# Fitting a helical minibinder to a Falkowbacteria RNA-binding protein

How does a small protein grip a surface where greasy and charged side chains lie side by side? The target, an RNA-binding protein from Candidatus Falkowbacteria, posed that problem. It offered Ile18, Val22 and Val25 on a helical surface interrupted by polar Gln21, and Leu50 and Phe51 on a strand near positively charged Arg53 and Arg94. A binder had to cover the hydrocarbon without cutting polar groups off from water or a partner.

Target sequence: MFYDLKSLLHKNIAQAGIKKQVDAVNIVALFNSLAPRVLGERLARETQALFVRDGILTIQCTSSVVMQEVCYRERAVLNALHKAVGGKAVKKMRYTT

Starting binder sequence: SRMKIRRLVRKFKKELKKMGVTKEEEDLLTAIASNALTAIAAVKREEKKREIEENALELIEDVAEKEGLDKKKLKKLLREAVKELTS

This is the structural model for those sequences.
């Protein structure tokens, strides 16, 4: 009596193959949780992670001054995100107002 | 607005349960919807709201295709939640 191994294996592989989508979701949540520690409370309140697409994290900023301040700290933010996720799922950050 | 987002996410999650998705699929799809609704509520410009929604729809479509789920229904559920949020 043989189980339909192809159907079961496909389902497990598909779940494992959605790591990119899982990382995209988790990185948005992680930015919102780590921003107060990495950027400080003021900048954290003036920023919001929107989404990750093609390895780019898009950040909403309340002003161009906030954009500049967060941009100068981009490496620190990316380092914190990579440490928390355990990989380099985000290559760059993009800023918008 | 947080209470409205929570209500919409709960409704979205309830529809996922009716579809019989796995717990892992439910968690991921619910998180995609929750993140999108939260981000849409945080921006003022309609073009940015549409960009956020399109990204979430692409993620849902990717998950649906890889997991063998009904992508048309999942995308409809997200579009309805966004419409209710922004009405």
């Amino acid at each position: 009596m043989f189980y339909d191994l192809k159907s079961l294996l496909h389902k497990n592989i598909a779940q494992a193959g959605i790591k990119k989508q899982v990382d995209a979701v988790n990185i948005v949540a992680l930015f919102n949780s780590l921003a107060p520690r990495v950027l400080g409370e003021r900048l954290a309140r003036e920023t919001q992670a929107l989404f990750v697409r093609d390895g780019i994290l898009t950040i909403q900023c309340t002003s161009s001054v906030v954009m500049q301040e967060v941009c100068y700290r981009e490496r620190a933010v990316l380092n914190a995100l990579h440490k928390a996720v355990g990989g380099k799922a985000v290559k760059k950050m993009r800023y918008t107002t | 607005s947080r209470m409205k987002i929570r209500r919409l996410v709960r409704k979205f999650k309830k529809e996922l349960k009716k579809m019989g998705v796995t717990k892992e699929e439910e968690d991921l799809l619910t998180a995609i919807a929750s993140n999108a609704l939260t981000a849409i509520a945080a921006v003022k410009r309609e073009e940015k709201k549409r960009e956020i929604e399109e990204n979430a729809l692409e993620l849902i479509e990717d998950v649906a295709e890889k997991e063998g789920l009904d992508k048309k229904k999942l995308k409809k559920l997200l579009r309805e939640a966004v419409k209710e949020l922004t009405s």

The 87-residue binder met this site mainly with its second and third helices. All structures here were predicted, and every verdict on binding came from scoring those models, not from experiment. A script chose the mutations, and each variant was built on and compared with the baseline, the best design up to that point. Mutations always refer to the binder.

1. Together, p.Thr22Ser, p.Arg45Pro and p.Leu59Gln left the modelled interaction about as strong as before. Binder loop positions 22 and 45 had little or no contact with the target in either form. On helix 3, Leu59 had rested against target Gln21, whereas Gln59 only grazed it and its neighbors. New packing by binder Leu28 and Ala31 may have compensated. The starting design remained the baseline.

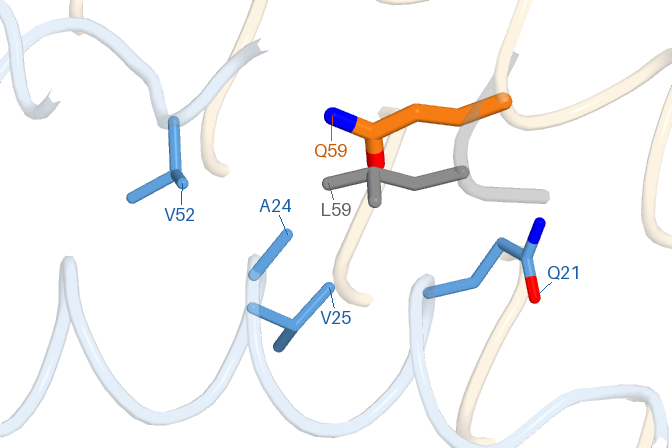
The p.Leu59Gln site near target Gln21, Ala24, Val25 and Val52, with the old side chain in gray, the new one in orange and target residues in blue. Only one of the repeated predictions is pictured each time, with dashes for its possible hydrogen bonds; a bond that most other predictions lack is treated as absent in the text.

2. The combination of p.Ala31Glu, p.Ala42Val and p.Lys48Pro was heavily disfavored by the calculation. No reliable binding arrangement emerged. In the baseline, binder Ala31 had lain near target Val25, Ala42 against Gln48, and Lys48 had hydrogen-bonded to Thr96. Proline can disrupt a helix, glutamate suits a greasy neighbor poorly and valine needs more room than alanine, so any of them could have been responsible.

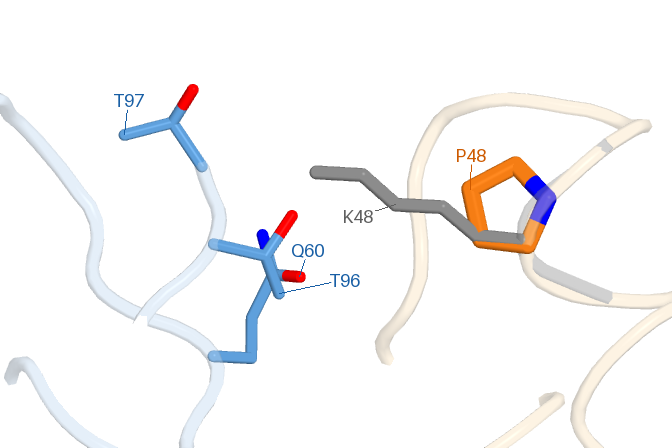
The p.Lys48Pro site near target Gln60, Thr96 and Thr97, with the variant superimposed on the earlier pose.

3. On its own, p.Ala39Asp was predicted to weaken binding sharply. Ala39, on binder helix 2, had sat against target Leu50. The aspartate instead formed a salt bridge with target Arg53, with the binder docked differently. A charge was probably too costly to bury against leucine, and the new ion pair did not make up for the original fit.

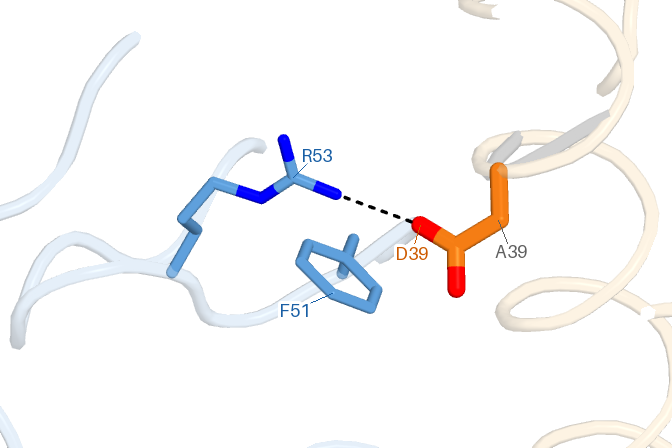
The p.Ala39Asp site with target Phe51 and Arg53, the old binder superimposed on the new pose.

4. With p.Lys66Ala, the modelled interaction got stronger. Lys66, on binder helix 3, had hydrogen-bonded to the backbone of target Gly17 and leaned on Ile18, while alanine merely brushed Ala16 and Ile18. Contacts elsewhere also disappeared, including the salt bridge from binder Glu51 to target Arg94, so the contacts did not explain the gain. Perhaps a long, positive side chain was a liability here. This variant became the baseline.

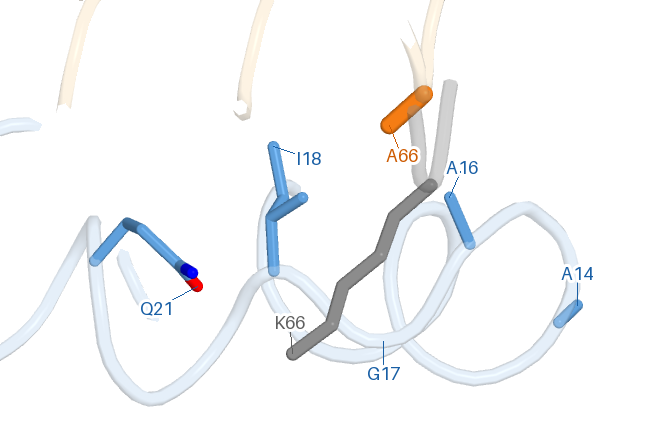
The p.Lys66Ala site beside target Ala16, Gly17, Ile18 and Gln21.

5. A variant carrying p.Ala39Asn, p.Asn55Asp and p.Glu58Arg was far inferior by the score. The prediction could not place the binder with confidence. The mutations put a larger, polar group where binder Ala39 had met target Leu50, a charge where Asn55 had met Phe51, and an arginine near the like-charged target Arg53. The first echoed variant 3, but the blame could not be divided.

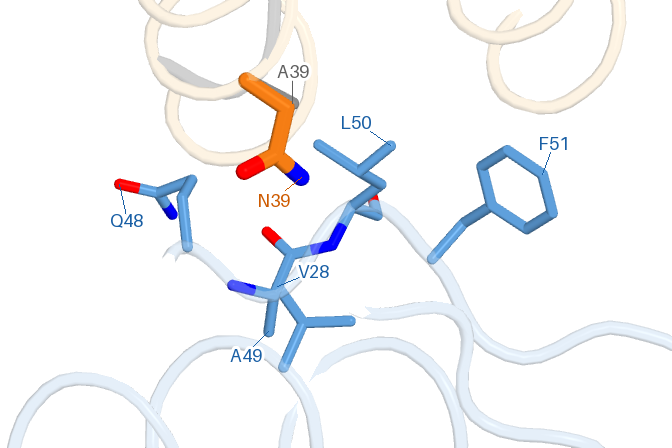
The p.Ala39Asn site near target Val28, Gln48, Leu50 and Phe51, with the variant superimposed on the earlier pose.

6. Introducing p.Thr38His, p.Ile52Trp and p.Asn55Phe was predicted to destabilize the complex severely. There was no trustworthy pose to inspect. Binder Thr38 had only skimmed target Gln48, but Ile52 had fitted against Leu50 and Phe51, and Asn55 against Phe51. Bulky rings may have overfilled the space between the binder and this strand.

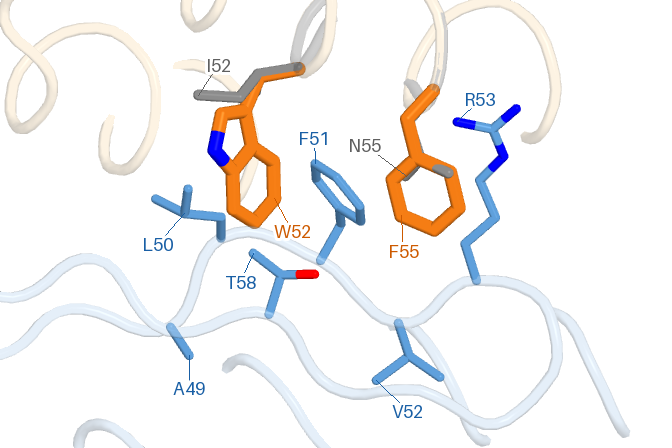
The p.Ile52Trp and p.Asn55Phe sites near target Leu50, Phe51 and Arg53, with the variant superimposed on the earlier pose.

7. The calculation was essentially indifferent to p.Asp27Glu. Asp27, on binder helix 2, had touched target Tyr3, and the longer glutamate kept the charge but found no lasting partner. The tyrosine contact apparently contributed little, and the baseline was unchanged.

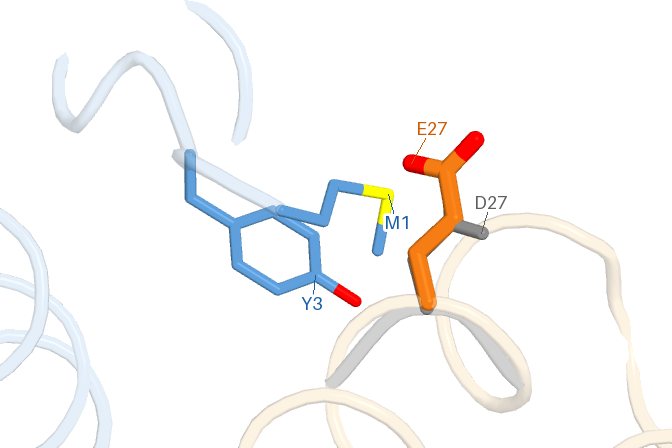
The p.Asp27Glu site near target Met1 and Tyr3.

8. The modelled interaction got weaker with p.Glu24Gln, p.Lys48Ala and p.Ala66Ile. Binder position 24 traded a faint contact with target Leu8 for equally faint ones with Asn12 and Gln15. Ile66 settled against target Gly17 and Ile18, but Ala48 lost the lysine's contact with Leu50. The binder shifted, regaining its salt bridge to Arg94 while its Ile32 left target Val25 and its Ala42 left Gln48. No single mutation could be held responsible.

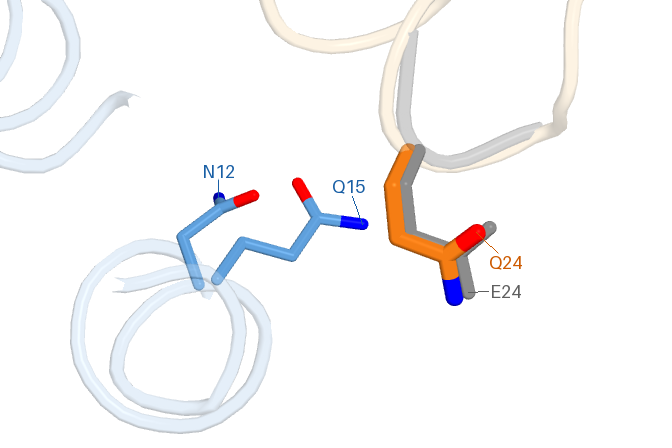
The p.Glu24Gln site with target Asn12 and Gln15, the old binder superimposed on the new pose.

9. The single mutation p.Asn55Leu was predicted to weaken binding drastically. Asn55, on binder helix 3, had lain against target Phe51, so leucine might have seemed a natural partner, yet no dependable pose was found. Aspartate and phenylalanine here had also appeared in heavily disfavored variants. The position plausibly needed asparagine's compact, neutral, polar amide, although the baseline showed no hydrogen bond to the target that would explain this.

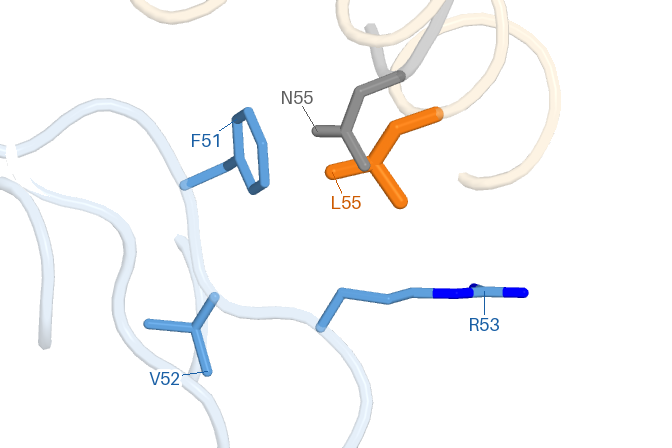
The p.Asn55Leu site near target Phe51, Val52 and Arg53.

10. Combining p.Glu24Ile, p.Ser34Met and p.Leu59Asn gave a design inferior by the score. Neither new hydrophobic side chain on binder helix 2 engaged the target, while Asn59 kept the leucine's contact with target Gln21. Binder Leu28 and Ala31 gained packing, but Ile32 parted from target Val25 and Asp62 from Gln21. Binder Lys48 also drew close to target Arg94, and that repulsion may have contributed.

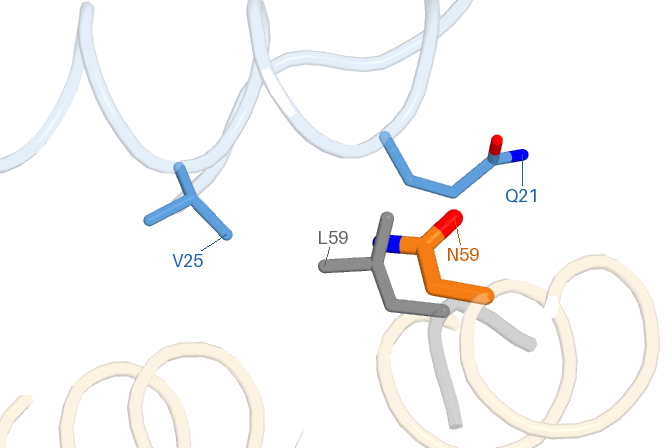
The p.Leu59Asn site beside target Gln21 and Val25.

11. The trio p.Asn35Gln, p.Lys48Ile and p.Asp62Gly was predicted to stabilize the complex. On binder helix 2, Gln35 preserved the hydrogen bond to the backbone of target Val25 and the contact with Val28, and its extra reach added packing on Val25. Ile48 touched the target only lightly but removed a positive charge near Arg94, while Gly62 gave up a hydrogen bond to target Gln21. Elsewhere, binder Glu51 regained its salt bridge to Arg94, Arg45 hydrogen-bonded to Thr96 and Leu28 met Gln21, though Ile32, Ala42 and Ile52 lost some packing. Better reach and less repulsion were both plausible causes, and all three mutations entered the baseline together.

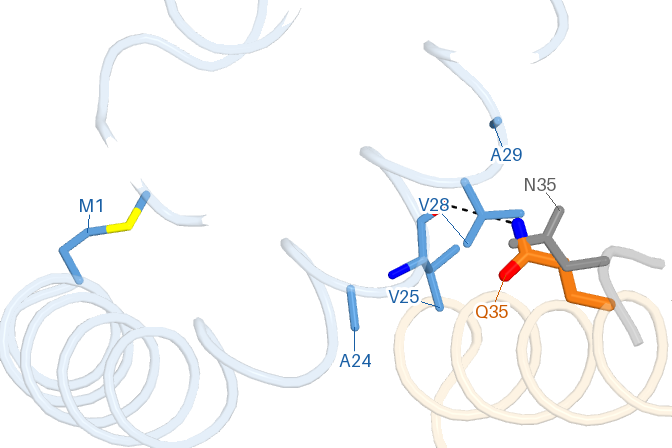
The p.Asn35Gln site with target Ala24, Val25, Val28 and Ala29.

12. Predicted binding held roughly level with p.Ile48Gln, p.Ile52Val and p.Leu59Gln. Binder Gln48 hydrogen-bonded to target Gln60, Thr96 and the Thr97 backbone, but Arg45 lost its own bond to Thr96. Val52 still reached target Phe51, and Gln59 kept Gln21 while letting go of Ala24. Gains and losses may have cancelled, and the mutations were not kept.

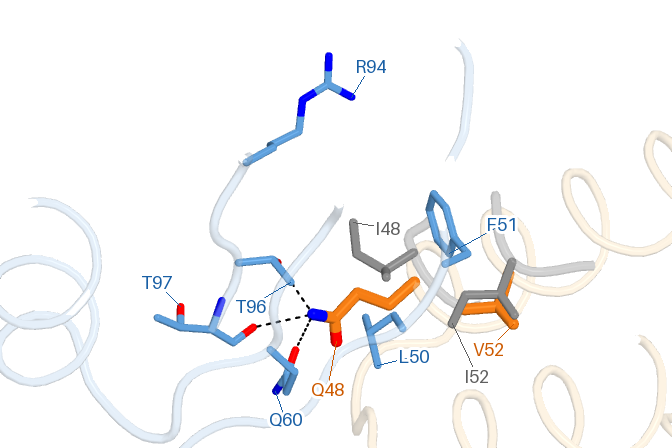
The p.Ile48Gln and p.Ile52Val sites with target Leu50, Phe51, Gln60, Thr96 and Thr97.

13. The calculation strongly disfavored p.Glu51Leu, p.Glu54Gln and p.Leu59Phe in combination. Binder Leu51 and Gln54 still lay against target Phe51 and Arg53, respectively, but the salt bridges to Arg94 and Arg53 were gone. Phe59 reached target Leu9 and Val25 as well as Gln21. The pose shifted, and despite new contacts along helix 3, binder Leu28 lost its hold on Gln21, Val22 and Val25. Lost charge pairing and crowding by the ring were both reasonable suspects.

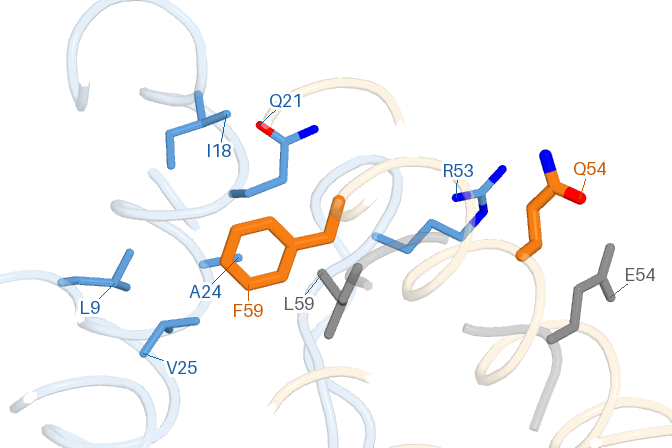
The p.Leu59Phe and p.Glu54Gln sites with target Leu9, Gln21, Val25 and Arg53.

14. With p.Arg45Glu, p.Glu51Ile and p.Gly62Ala, the modelled interaction became much weaker. Binder Glu45 lost the arginine's hydrogen bond to target Thr96, and Ile51 kept Phe51 but could not pair with Arg94. Ala62 packed against target Gln21, while binder Leu28 lost that residue and Leu59 lost Ala24. As in variant 13, a large drop accompanied a hydrophobic residue at 51, suggesting that the acid mattered without isolating its effect.

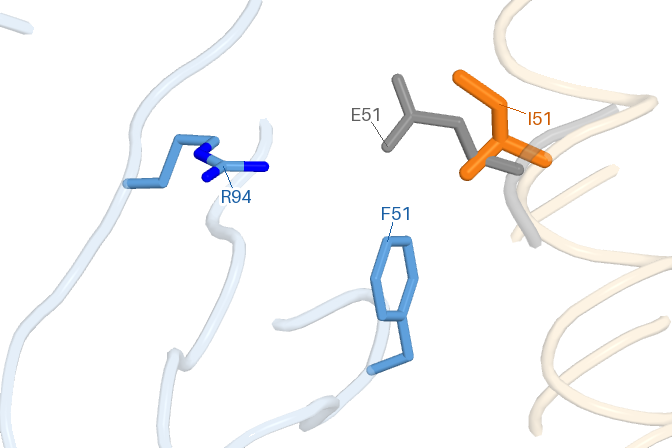
The p.Glu51Ile site with target Phe51 and Arg94.

15. Mutation p.Ala66Glu was neither favored nor disfavored by the calculation. The binder's glutamate lay against target Gly17 and Ile18, which alanine had only grazed. Since a long acid was tolerated, the gain in variant 4 probably owed more to removing lysine than to making the side chain small. Alanine stayed.

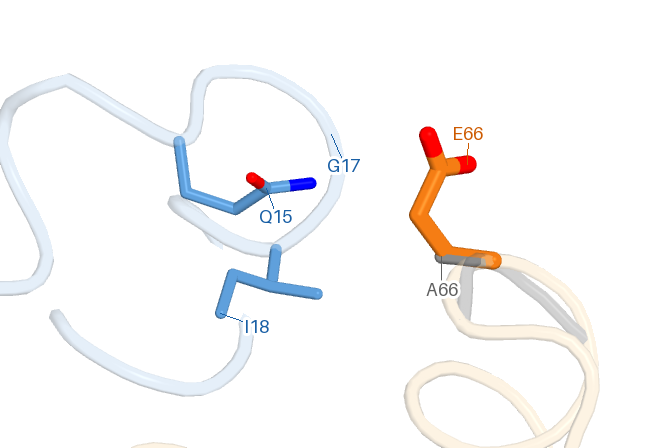
The p.Ala66Glu site with target Gln15, Gly17 and Ile18, the old binder superimposed on the new pose.

16. The predicted stability of the complex hardly moved with p.Glu24Met. Glu24, on binder helix 2, had formed a salt bridge with target Lys11, whereas methionine nestled against Ile18. The ion pair and the greasy contact seemed to be of similar, perhaps modest, value. The baseline kept glutamate.

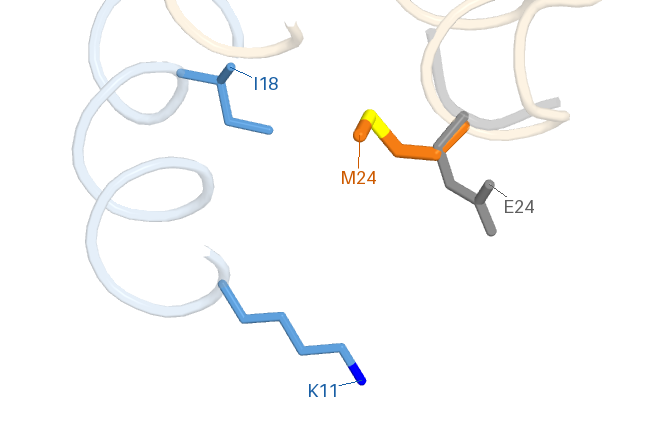
The p.Glu24Met site with target Lys11 and Ile18.

17. By the score, p.Ala66Thr was on a par with the baseline. Like glutamate, the binder's threonine made fuller contact than alanine with target Gly17 and Ile18, again without a predicted benefit. Extra packing at this spot apparently bought little, and the mutation was not carried forward.

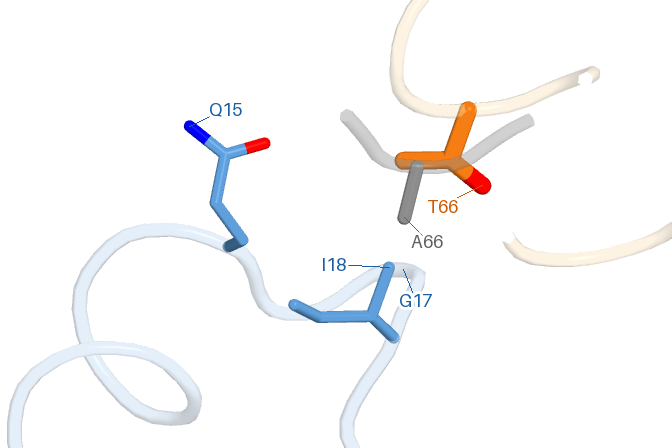
The p.Ala66Thr site with target Gln15, Gly17 and Ile18.

The best design overall was variant 11, carrying p.Asn35Gln, p.Lys48Ile, p.Asp62Gly and p.Lys66Ala. It was predicted to bind far more strongly than the starting design, and its interface was modelled with confidence.

Final binder sequence: SRMKIRRLVRKFKKELKKMGVTKEEEDLLTAIASQALTAIAAVKREEIKREIEENALELIEGVAEAEGLDKKKLKKLLREAVKELTS

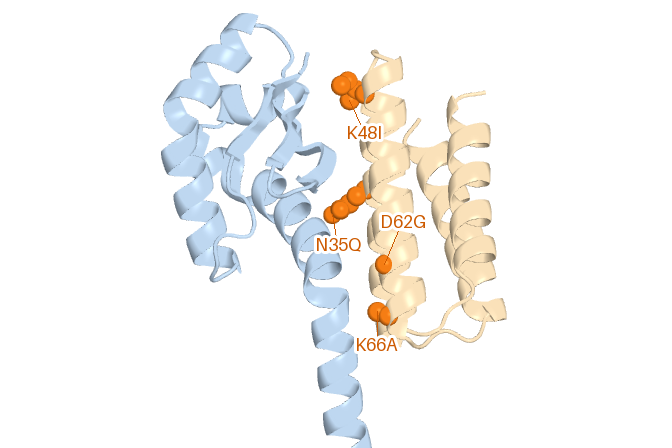
The whole final complex, with the target in pale blue, the binder in pale orange and side chains that differ from the start as orange spheres.

On the target's helical surface, the predictions favored aliphatic cover for Gln21, Val22, Ala24 and Val25, supplied by binder Leu28, Ala31, Leu59 and Val63. An amide at binder position 35, glutamine in the best design, hydrogen-bonded to the Val25 backbone and packed against Val25 and Val28. On the strand, they favored small, nonpolar Ala39 beside target Leu50, supported by Val43, with Asn55 and a modest aliphatic residue at 52 against Phe51. The target's arginines were met by acids, binder Glu51 for Arg94 and Glu54 and Glu58 for Arg53, although these were never changed alone.

The clearest things to avoid, by the calculation, were aspartate at binder position 39, leucine at 55 and lysine at 66. Evidence from combined mutations also argued against large rings at 52, 55 and 59, hydrophobic replacements for Glu51, and proline at 48, where isoleucine or glutamine served. Positions 24 and 27 allowed some freedom, as did 66 once lysine was gone. Overall, the predictions favored a close fit around target Val25, Leu50 and Phe51 with matching charges alongside, and added contacts alone did not ensure a better design.